Engineer: The target is the HicB-like antitoxin of toxin-antitoxin system domain-containing protein, from bacteria.

Target sequence: MYVNYTVQIWKEDSQFVAHAIPLDVMSSGQTPEAARIALDEAVHLFLVTAASMGTLEEILEETGYKLQDGNWVSPDLVAIEKHFVTVGVS

Starting nanobody, numbered sequentially along the chain: QVQLQESGGGLVQPGGSLRLSCIASGRTSSILFMGWFRQVPGKERTFVSGILWDTGRAYYVNSVKGRFTISRDRAKNTVYLQMNSLKPEDTAVYYCAAAVMGDEDFYWGQGTQVTVSS

This is the structural model for those sequences.
Amino acid sequence: MYVNYTVQIWKEDSQFVAHAIPLDVMSSGQTPEAARIALDEAVHLFLVTAASMGTLEEILEETGYKLQDGNWVSPDLVAIEKHFVTVGVS
Amino acid sequence: QVQLQESGGGLVQPGGSLRLSCIASGRTSSILFMGWFRQVPGKERTFVSGILWDTGRAYYVNSVKGRFTISRDRAKNTVYLQMNSLKPEDTAVYYCAAAVMGDEDFYWGQGTQVTVSS
């Protein structure tokens, strides 16, 4: 079986932060690639730990995963958009 | 190496509340996850609740949802378990646990007894 997840990477000050969605696991690194690698390692450790303790299904269901043909599939990502709003000064 | 120290256990009547604390010390900068497990004599240790350290995302076993709340204070390297509406079935030794990036070891505290009895 497999578990999919979406990765978002942000630049914050002097580092890059990677975020796994919908699991909400985060990691960081000095480059985007380092942050991504650290994130994938963190997700693997989290899921293996949950499986070894018998809590994997509960955790995945709580985060919105559904079991399809023996694999855990996260909600479909439809869009990622940057929007702007001006907060008033007259 | 990470060391974990629990506190806050005790004897309480059904319907009562307790707050458990667990302080992490040592190489705490790589903590991925902290949580609480419990064990009844003669049975295996089972998951109660956990929190992802950086995001604060909380997870609960179904039997405690709505009654227990996990939280953390990153500045104090401390995880808390607020246990409300306690039932006799919640009686167990509660263990703090931590998963650390870069180590294959899962770290455990010494345990704190929670007893719910009239």
């Amino acid at each position: 079986m497999y578990v999919n997840y979406t990765v978002q990477i942000w630049k914050e000050d002097s580092q890059f932060v990677a975020h796994a969605i919908p699991l909400d696991v985060m990691s960081s690194g000095q480059t985007p690639e380092a942050a991504r690698i650290a994130l994938d390692e963190a997700v693997h450790l989290f899921l293996v730990t949950a499986a070894s303790m018998g809590t994997l299904e509960e955790i995945l269901e709580e985060t919105g995963y559904k079991l399809q043909d023996g694999n855990w599939v996260s909600p479909d990502l439809v869009a990622i958009e940057k929007h702007f709003v001006t907060v008033g000064v007259s | 190496q990470v060391q974990l120290q629990e506190s806050g256990g005790g004897l309480v009547q059904p319907g009562g509340s307790l707050r458990l604390s667990c302080i992490a010390s040592g190489r705490t900068s790589s903590i991925l996850f902290m949580g609480w497990f419990r064990q009844v004599p003669g049975k295996e240790r089972t998951f109660v609740s956990g929190i992802l350290w950086d995001t604060g995302r909380a997870y609960y076993v179904n039997s405690v949802k709505g009654r227990f709340t996990i939280s953390r204070d990153r500045a104090k390297n401390t995880v808390y378990l607020q246990m409300n509406s306690l039932k006799p079935e919640d009686t167990a030794v509660y263990y703090c646990a931590a998963a650390v990036m870069g180590d294959e070891d899962f770290y455990w505290g010494q345990g704190t007894q929670v007893t719910v009895s009239s």

Analyst: Every complex here is a computed model, and every binding outcome is a prediction rather than a measurement.

Engineer: I'm worried that L32F, L52Y and Y59F together might wreck binding. Should I be?

Analyst: Yes, binding is predicted to worsen sharply. Originally, binder L32 rests against target A42, L45 and F46, binder L52 against target V25 and F46, and binder Y59 also meets F46. Larger rings at 32 and 52 may crowd this hydrophobic patch, but the mutant has no reliable pose to confirm that.

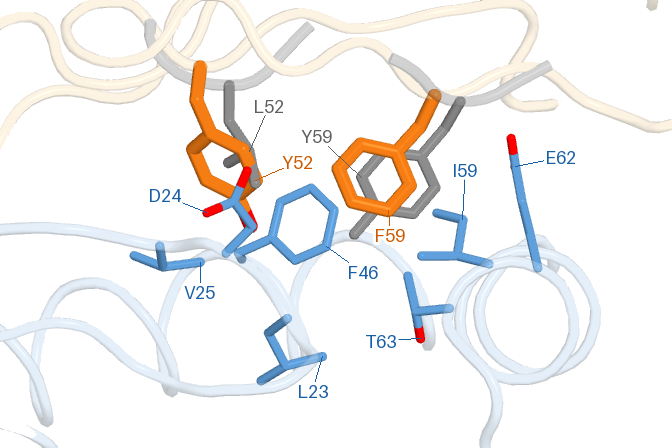
Y59F and L52Y near target L23, V25 and F46, with old side chains gray, new ones orange and target residues blue. These views use one predicted model apiece and draw its polar contacts as dashes; the description keeps to bonds found in a majority of the models.

Engineer: Suppose T55V and R57Y were present. Would this become a poorer binder?

Analyst: Yes, a far poorer one in the prediction. In CDR2, T55 and R57 hydrogen-bond to the target backbone at D24 and P22, respectively. Valine lacks threonine's hydroxyl, which could matter, but the pose is uncertain and the edits can't be separated.

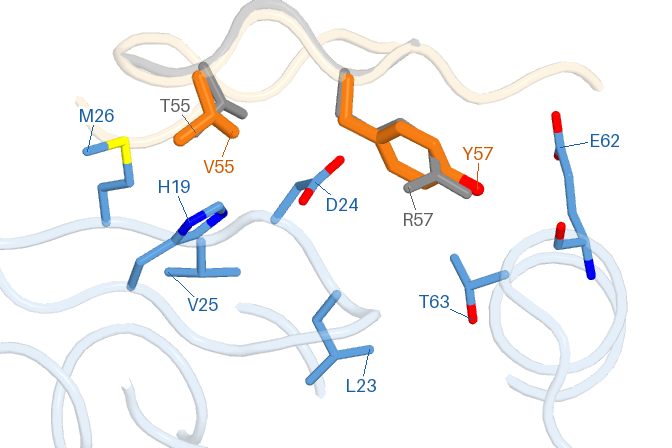
R57Y and T55V laid onto the earlier pose, near target L23, D24 and M26.

Engineer: Would Y59Q with F106W count as affinity maturation?

Analyst: No, predicted affinity erodes. Binder Y59 lies against target F46, I59 and T63, while F106 in CDR3 covers target T49 and M53. Glutamine may be too polar or tryptophan too bulky; no dependable pose settles it.

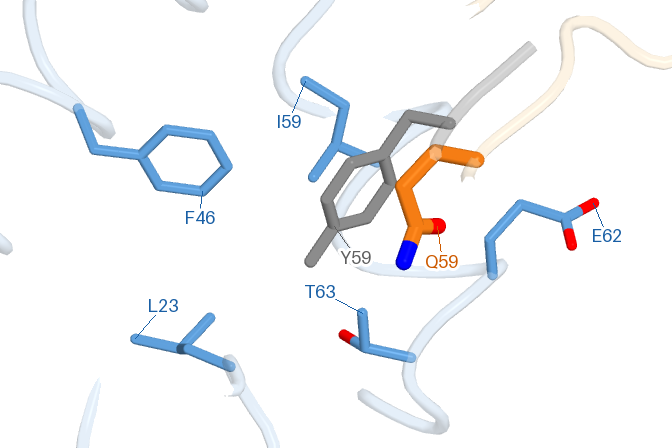
Y59Q near target L23, F46 and I59.

Engineer: I only have budget for mutants that improve binding. Does Y59M, A99M and M101L qualify?

Analyst: It doesn't; predicted binding goes down. The binder loses its ring at 59, enlarges A99, which has no steady contact, and replaces M101, which lies against target E41 and A42. Placement becomes uncertain, leaving the cause open.

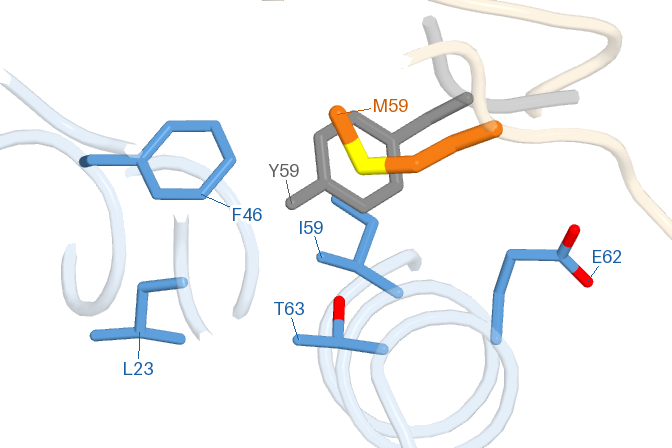
Y59M near target F46, I59 and T63.

Engineer: Should I worry about Y59F alone?

Analyst: No, it is predicted to leave binding about the same. The hydrogen bond to target L23's backbone and the contact with T63 disappear, but the ring still meets target F46 and I59. The hydroxyl seems dispensable. The starting design remains the incumbent.

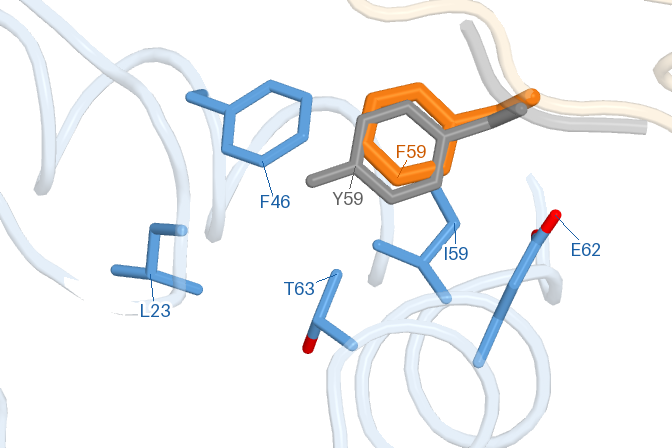
Y59F near target L23, F46 and I59.

Engineer: Would R57S make a poorer binder?

Analyst: No, it is modelled as about as good as before. Serine gives up arginine's hydrogen bond to target P22's backbone and makes one to target D24, apparently an even trade. It isn't kept.

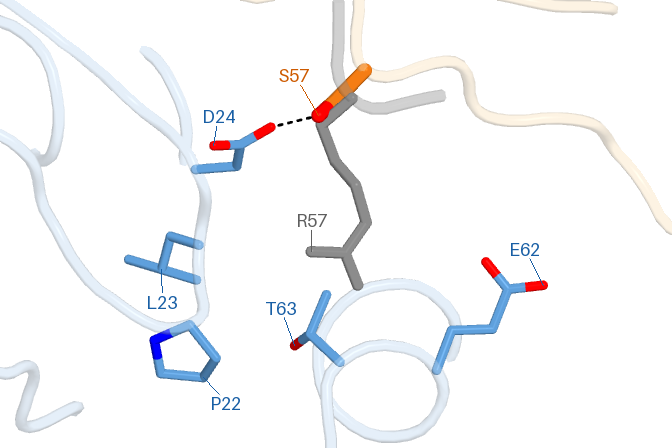
R57S near target P22 and D24.

Engineer: Does L52A mature affinity?

Analyst: No, predicted affinity falls steeply, with no trustworthy pose. Alanine is probably too short to fill the space that this CDR2 leucine occupies against target V25 and F46.

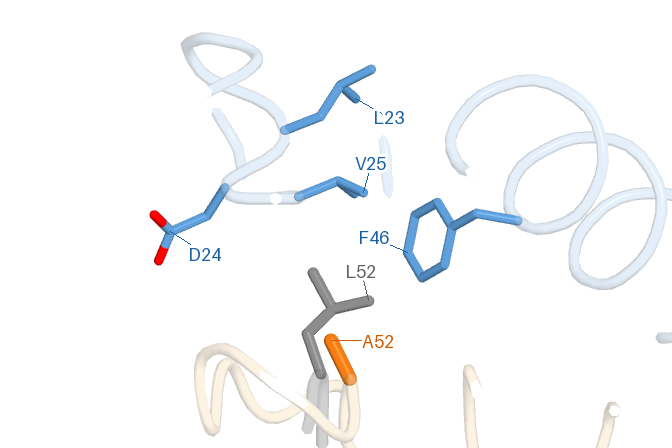
L52A near target V25 and F46.

Engineer: Does L52Y alone earn a place in my budget?

Analyst: It doesn't; computed binding goes down, and the pose is again uncertain. With both a smaller and a larger residue faring worse, I infer that the space beside target V25 and F46 suits leucine's size and shape.

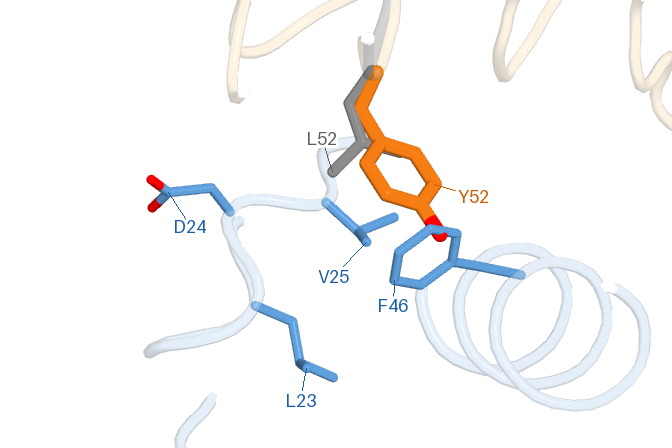
L52Y laid onto the earlier pose, near target V25 and F46.

Engineer: Could F106P wreck binding?

Analyst: No, predicted binding hardly moves. Proline keeps the contact with target M53 and loses T49. Meanwhile, binder A99 picks up target T49, binder F37 reaches target T55, and binder L52 reaches target D24, perhaps compensating. The incumbent stays.

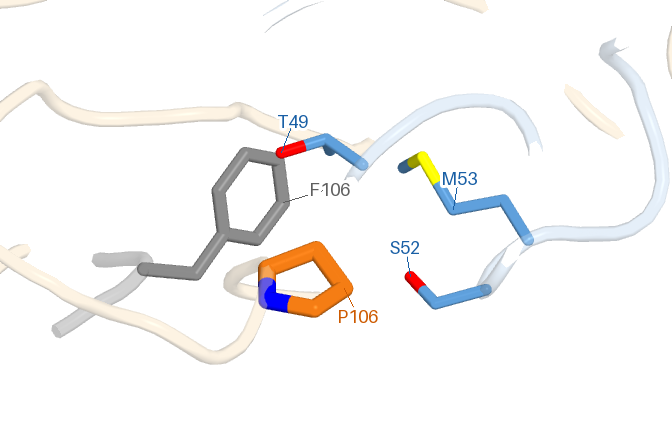
F106P near target T49 and M53.

Engineer: Suppose T55I, R57K and Y59I were present. A poorer binder?

Analyst: Yes, predicted to be much poorer, with no credible pose. All three original residues hydrogen-bond to the backbone of target P22 to D24. Isoleucine side chains can't do that, and the ring against target F46 is gone too, though no single edit can be blamed.

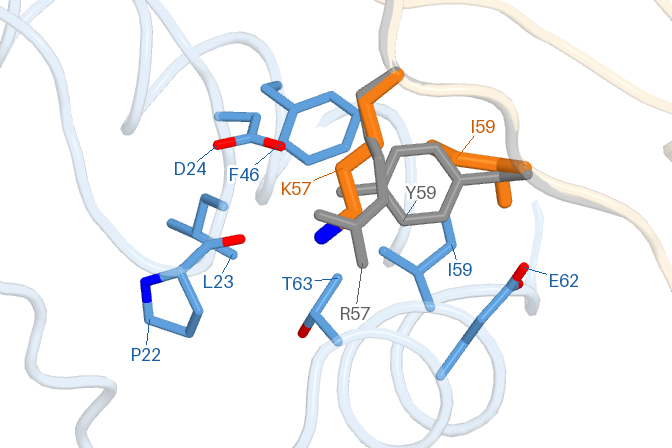
Y59I and R57K laid onto the earlier pose, near target P22, L23 and F46.

Engineer: Would L52W with A99E be affinity-maturing?

Analyst: No, modelled affinity drops heavily. Tryptophan may overfill leucine's place against target V25 and F46, and glutamate adds charge near a largely hydrophobic helix face. Without a reliable pose, both are conjectures.

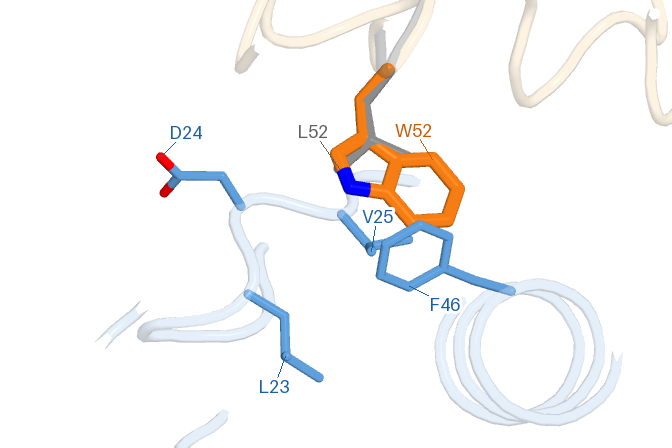
L52W laid onto the earlier pose, near target V25 and F46.

Engineer: Does F33S qualify as an improvement?

Analyst: It doesn't; predicted binding goes far down, and the binder can't be placed with confidence. F33 in CDR1 leans on target F46, and a small polar serine probably leaves that hydrophobic surface poorly covered.

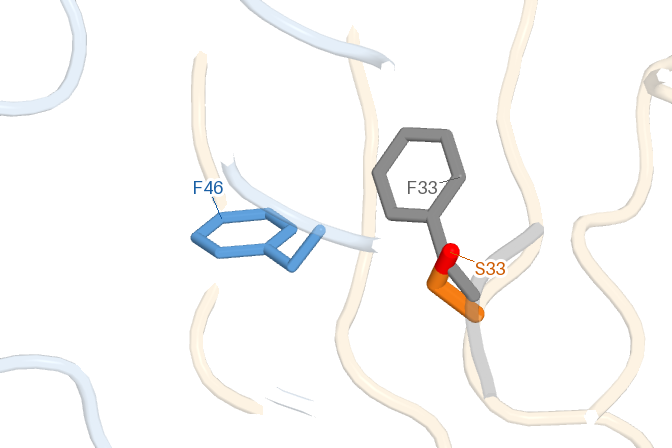
F33S laid onto the earlier pose, near target F46.

Engineer: I'm worried about combining F33L, Y59F and V100I. Should I be?

Analyst: No, binding is predicted to improve, and this mutant becomes the incumbent. Binder L33 meets target T49 in place of F46, binder F59 keeps target F46 and I59, and binder I100 only grazes target L45, as valine did. Elsewhere, binder R57 gains hydrogen bonds to target T63 and the L23 backbone, and binder K65 forms a salt bridge with target E62. Y59F alone was neutral, so the other edits or the combination presumably matter.

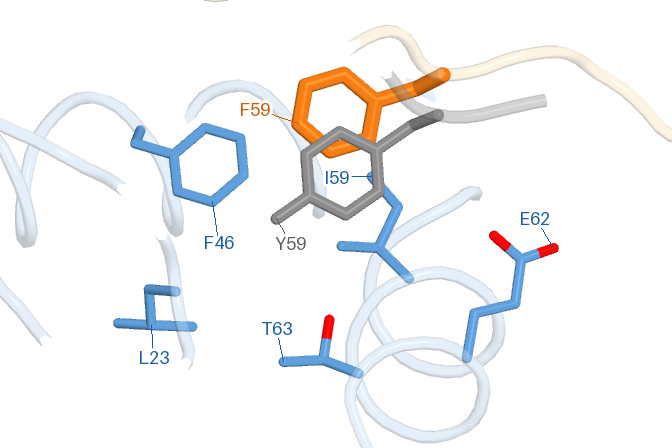
Y59F near target F46, I59, E62 and T63.

Engineer: Add D54N, R57N and D103E to that. Is it a poorer binder?

Analyst: Yes, far poorer by prediction, and its pose is uncertain. Binder D54 and D103 only brush target M26 and L45, respectively, whereas R57 now bonds to target L23 and T63. Asparagine may be too short to reach both, though that edit isn't isolated.

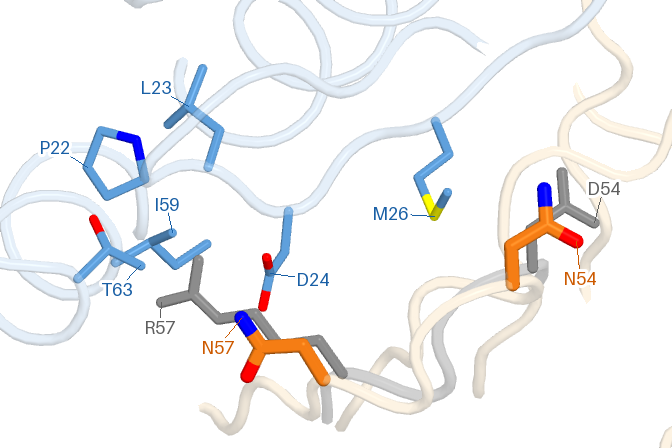
R57N and D54N near target L23, D24, M26 and T63.

Engineer: Would A99V mature affinity?

Analyst: Yes, predicted affinity rises, and the edit joins the incumbent. This CDR3 alanine scarcely reaches target L45 and T49, whereas valine sits against L45. A modest hydrophobic extension seems to fill a gap beside the helix.

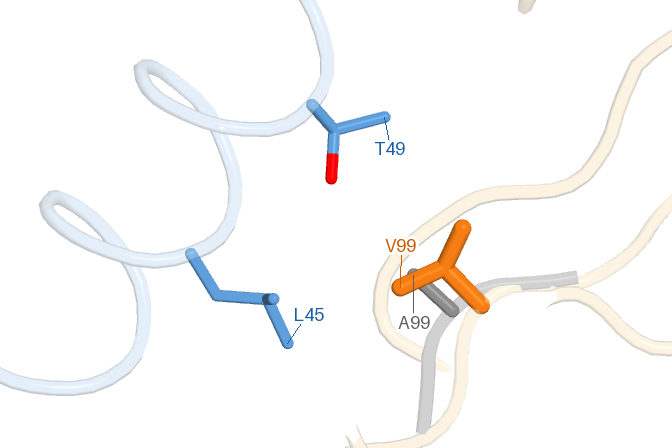
A99V near target L45 and T49.

Engineer: Does D54N with D103N make my budget?

Analyst: It does; predicted binding goes up, and both edits enter the incumbent. Binder N54 hydrogen-bonds to target M26's backbone, plausibly because its amide can donate where aspartate cannot. Binder N103 still only skims target L45, but neighboring E104 now rests on it, and binder L52 loses target V25. Removing negative charge may also suit this acidic target. The credit can't be divided between the edits.

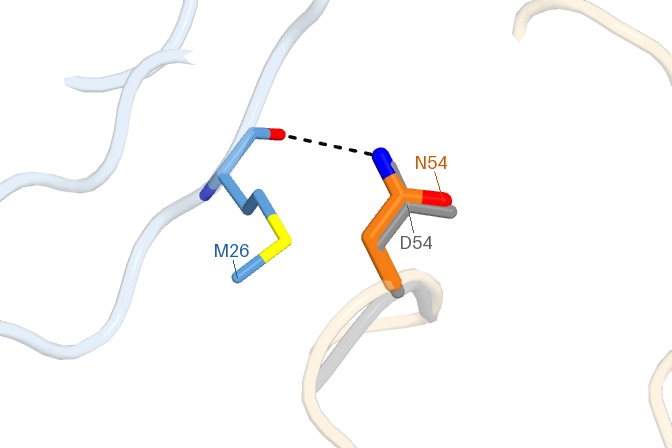
D54N near target M26.

Engineer: Might L32M, T55H and F59A wreck binding?

Analyst: Yes, it is expected to worsen greatly. The edits disturb binder L32 against target A42, L45 and F46, binder T55's hydrogen bond to target D24's backbone, and the binder's ring against target F46 and I59. No firm pose shows which matters most.

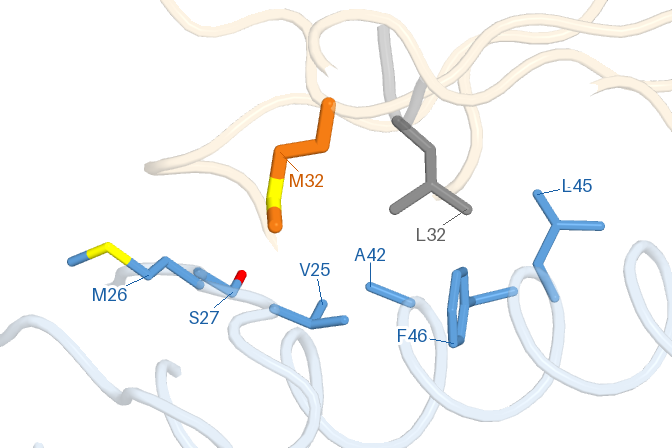
L32M near target A42, L45 and F46.

Engineer: Suppose L33S were present. Would the binder be poorer?

Analyst: Yes, much poorer in the model, with an unreliable pose. In the incumbent, L33 has only slight contact with target F46 and T49, so contacts hardly explain so large a loss. Serine also fared badly in place of phenylalanine, suggesting that hydrophobic bulk here may support the binder's own loops.

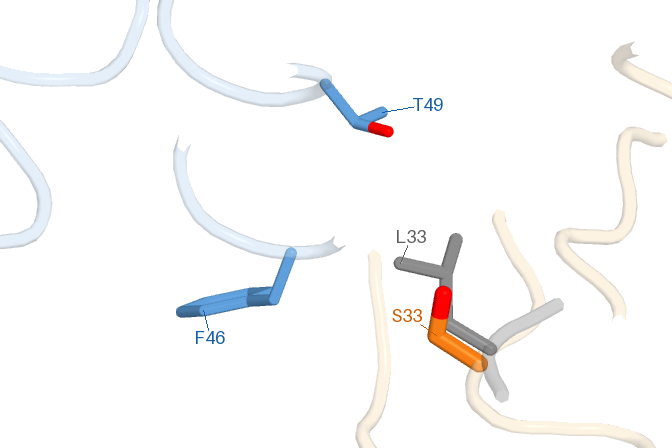
L33S near target F46 and T49.

Engineer: Is R57M with M101W affinity-maturing?

Analyst: No, predicted affinity erodes severely. Methionine can't reproduce binder R57's hydrogen bonds to target T63 and the backbone of L23 and I59. Tryptophan may crowd target E41 and A42, where binder M101 lies. The pose is too uncertain to tell these apart.

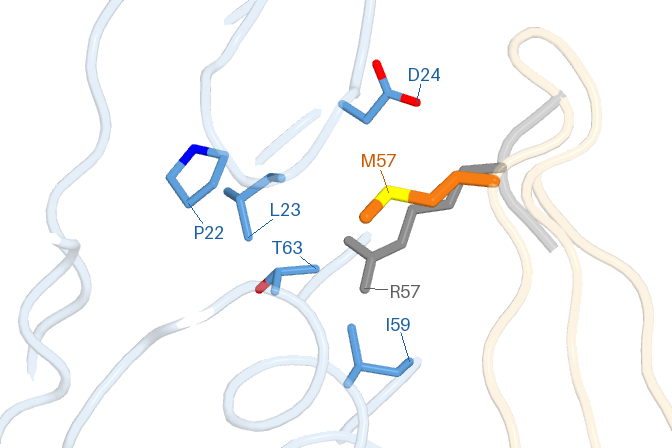
R57M near target L23, D24, I59 and T63.

Engineer: Which design is best overall?

Analyst: The incumbent, carrying F33L, D54N, Y59F, A99V, V100I and D103N. It is predicted to bind far better than the start, with a confidently modelled interface.

Its sequence: QVQLQESGGGLVQPGGSLRLSCIASGRTSSILLMGWFRQVPGKERTFVSGILWNTGRAFYVNSVKGRFTISRDRAKNTVYLQMNSLKPEDTAVYYCAAVIMGNEDFYWGQGTQVTVSS

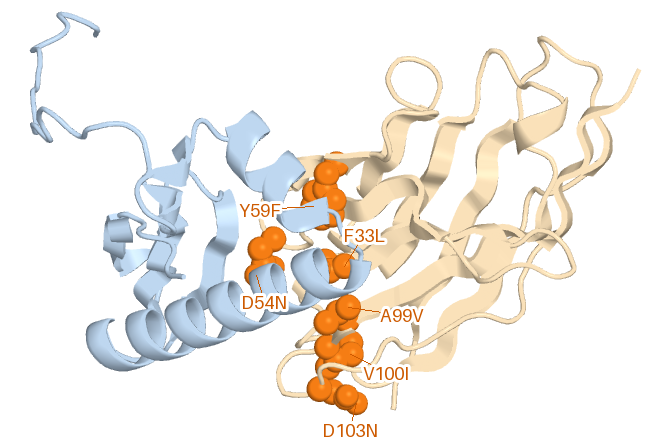
The whole final complex, with the target pale blue, the binder pale orange and side chains that differ from the start as orange spheres.

Engineer: What does this target want from a binder?

Analyst: The predictions favor well-fitted hydrophobic side chains around target A42, L45 and F46: leucine at binder 32 and 52, an aromatic ring at 59, valine at 99 and methionine at 101. Binder 33 does best with hydrophobic bulk. Binder F37, F47 and F106 cover target M53, although proline was tolerated at 106.

Along target L23 to M26, they favor hydrogen bonds to the backbone, from binder N54, T55 and R57. Serine sufficed at 57 in the starting design, but arginine ends up reaching target I59 and T63 as well. Binder K65 supplies positive charge for target E58 and E62.

They argue against serine at binder 33 and against shrinking or enlarging 52. Replacing L32, T55 or M101, or removing the ring at 59, also went with weaker predicted binding, but only alongside other edits, so those warnings are less certain.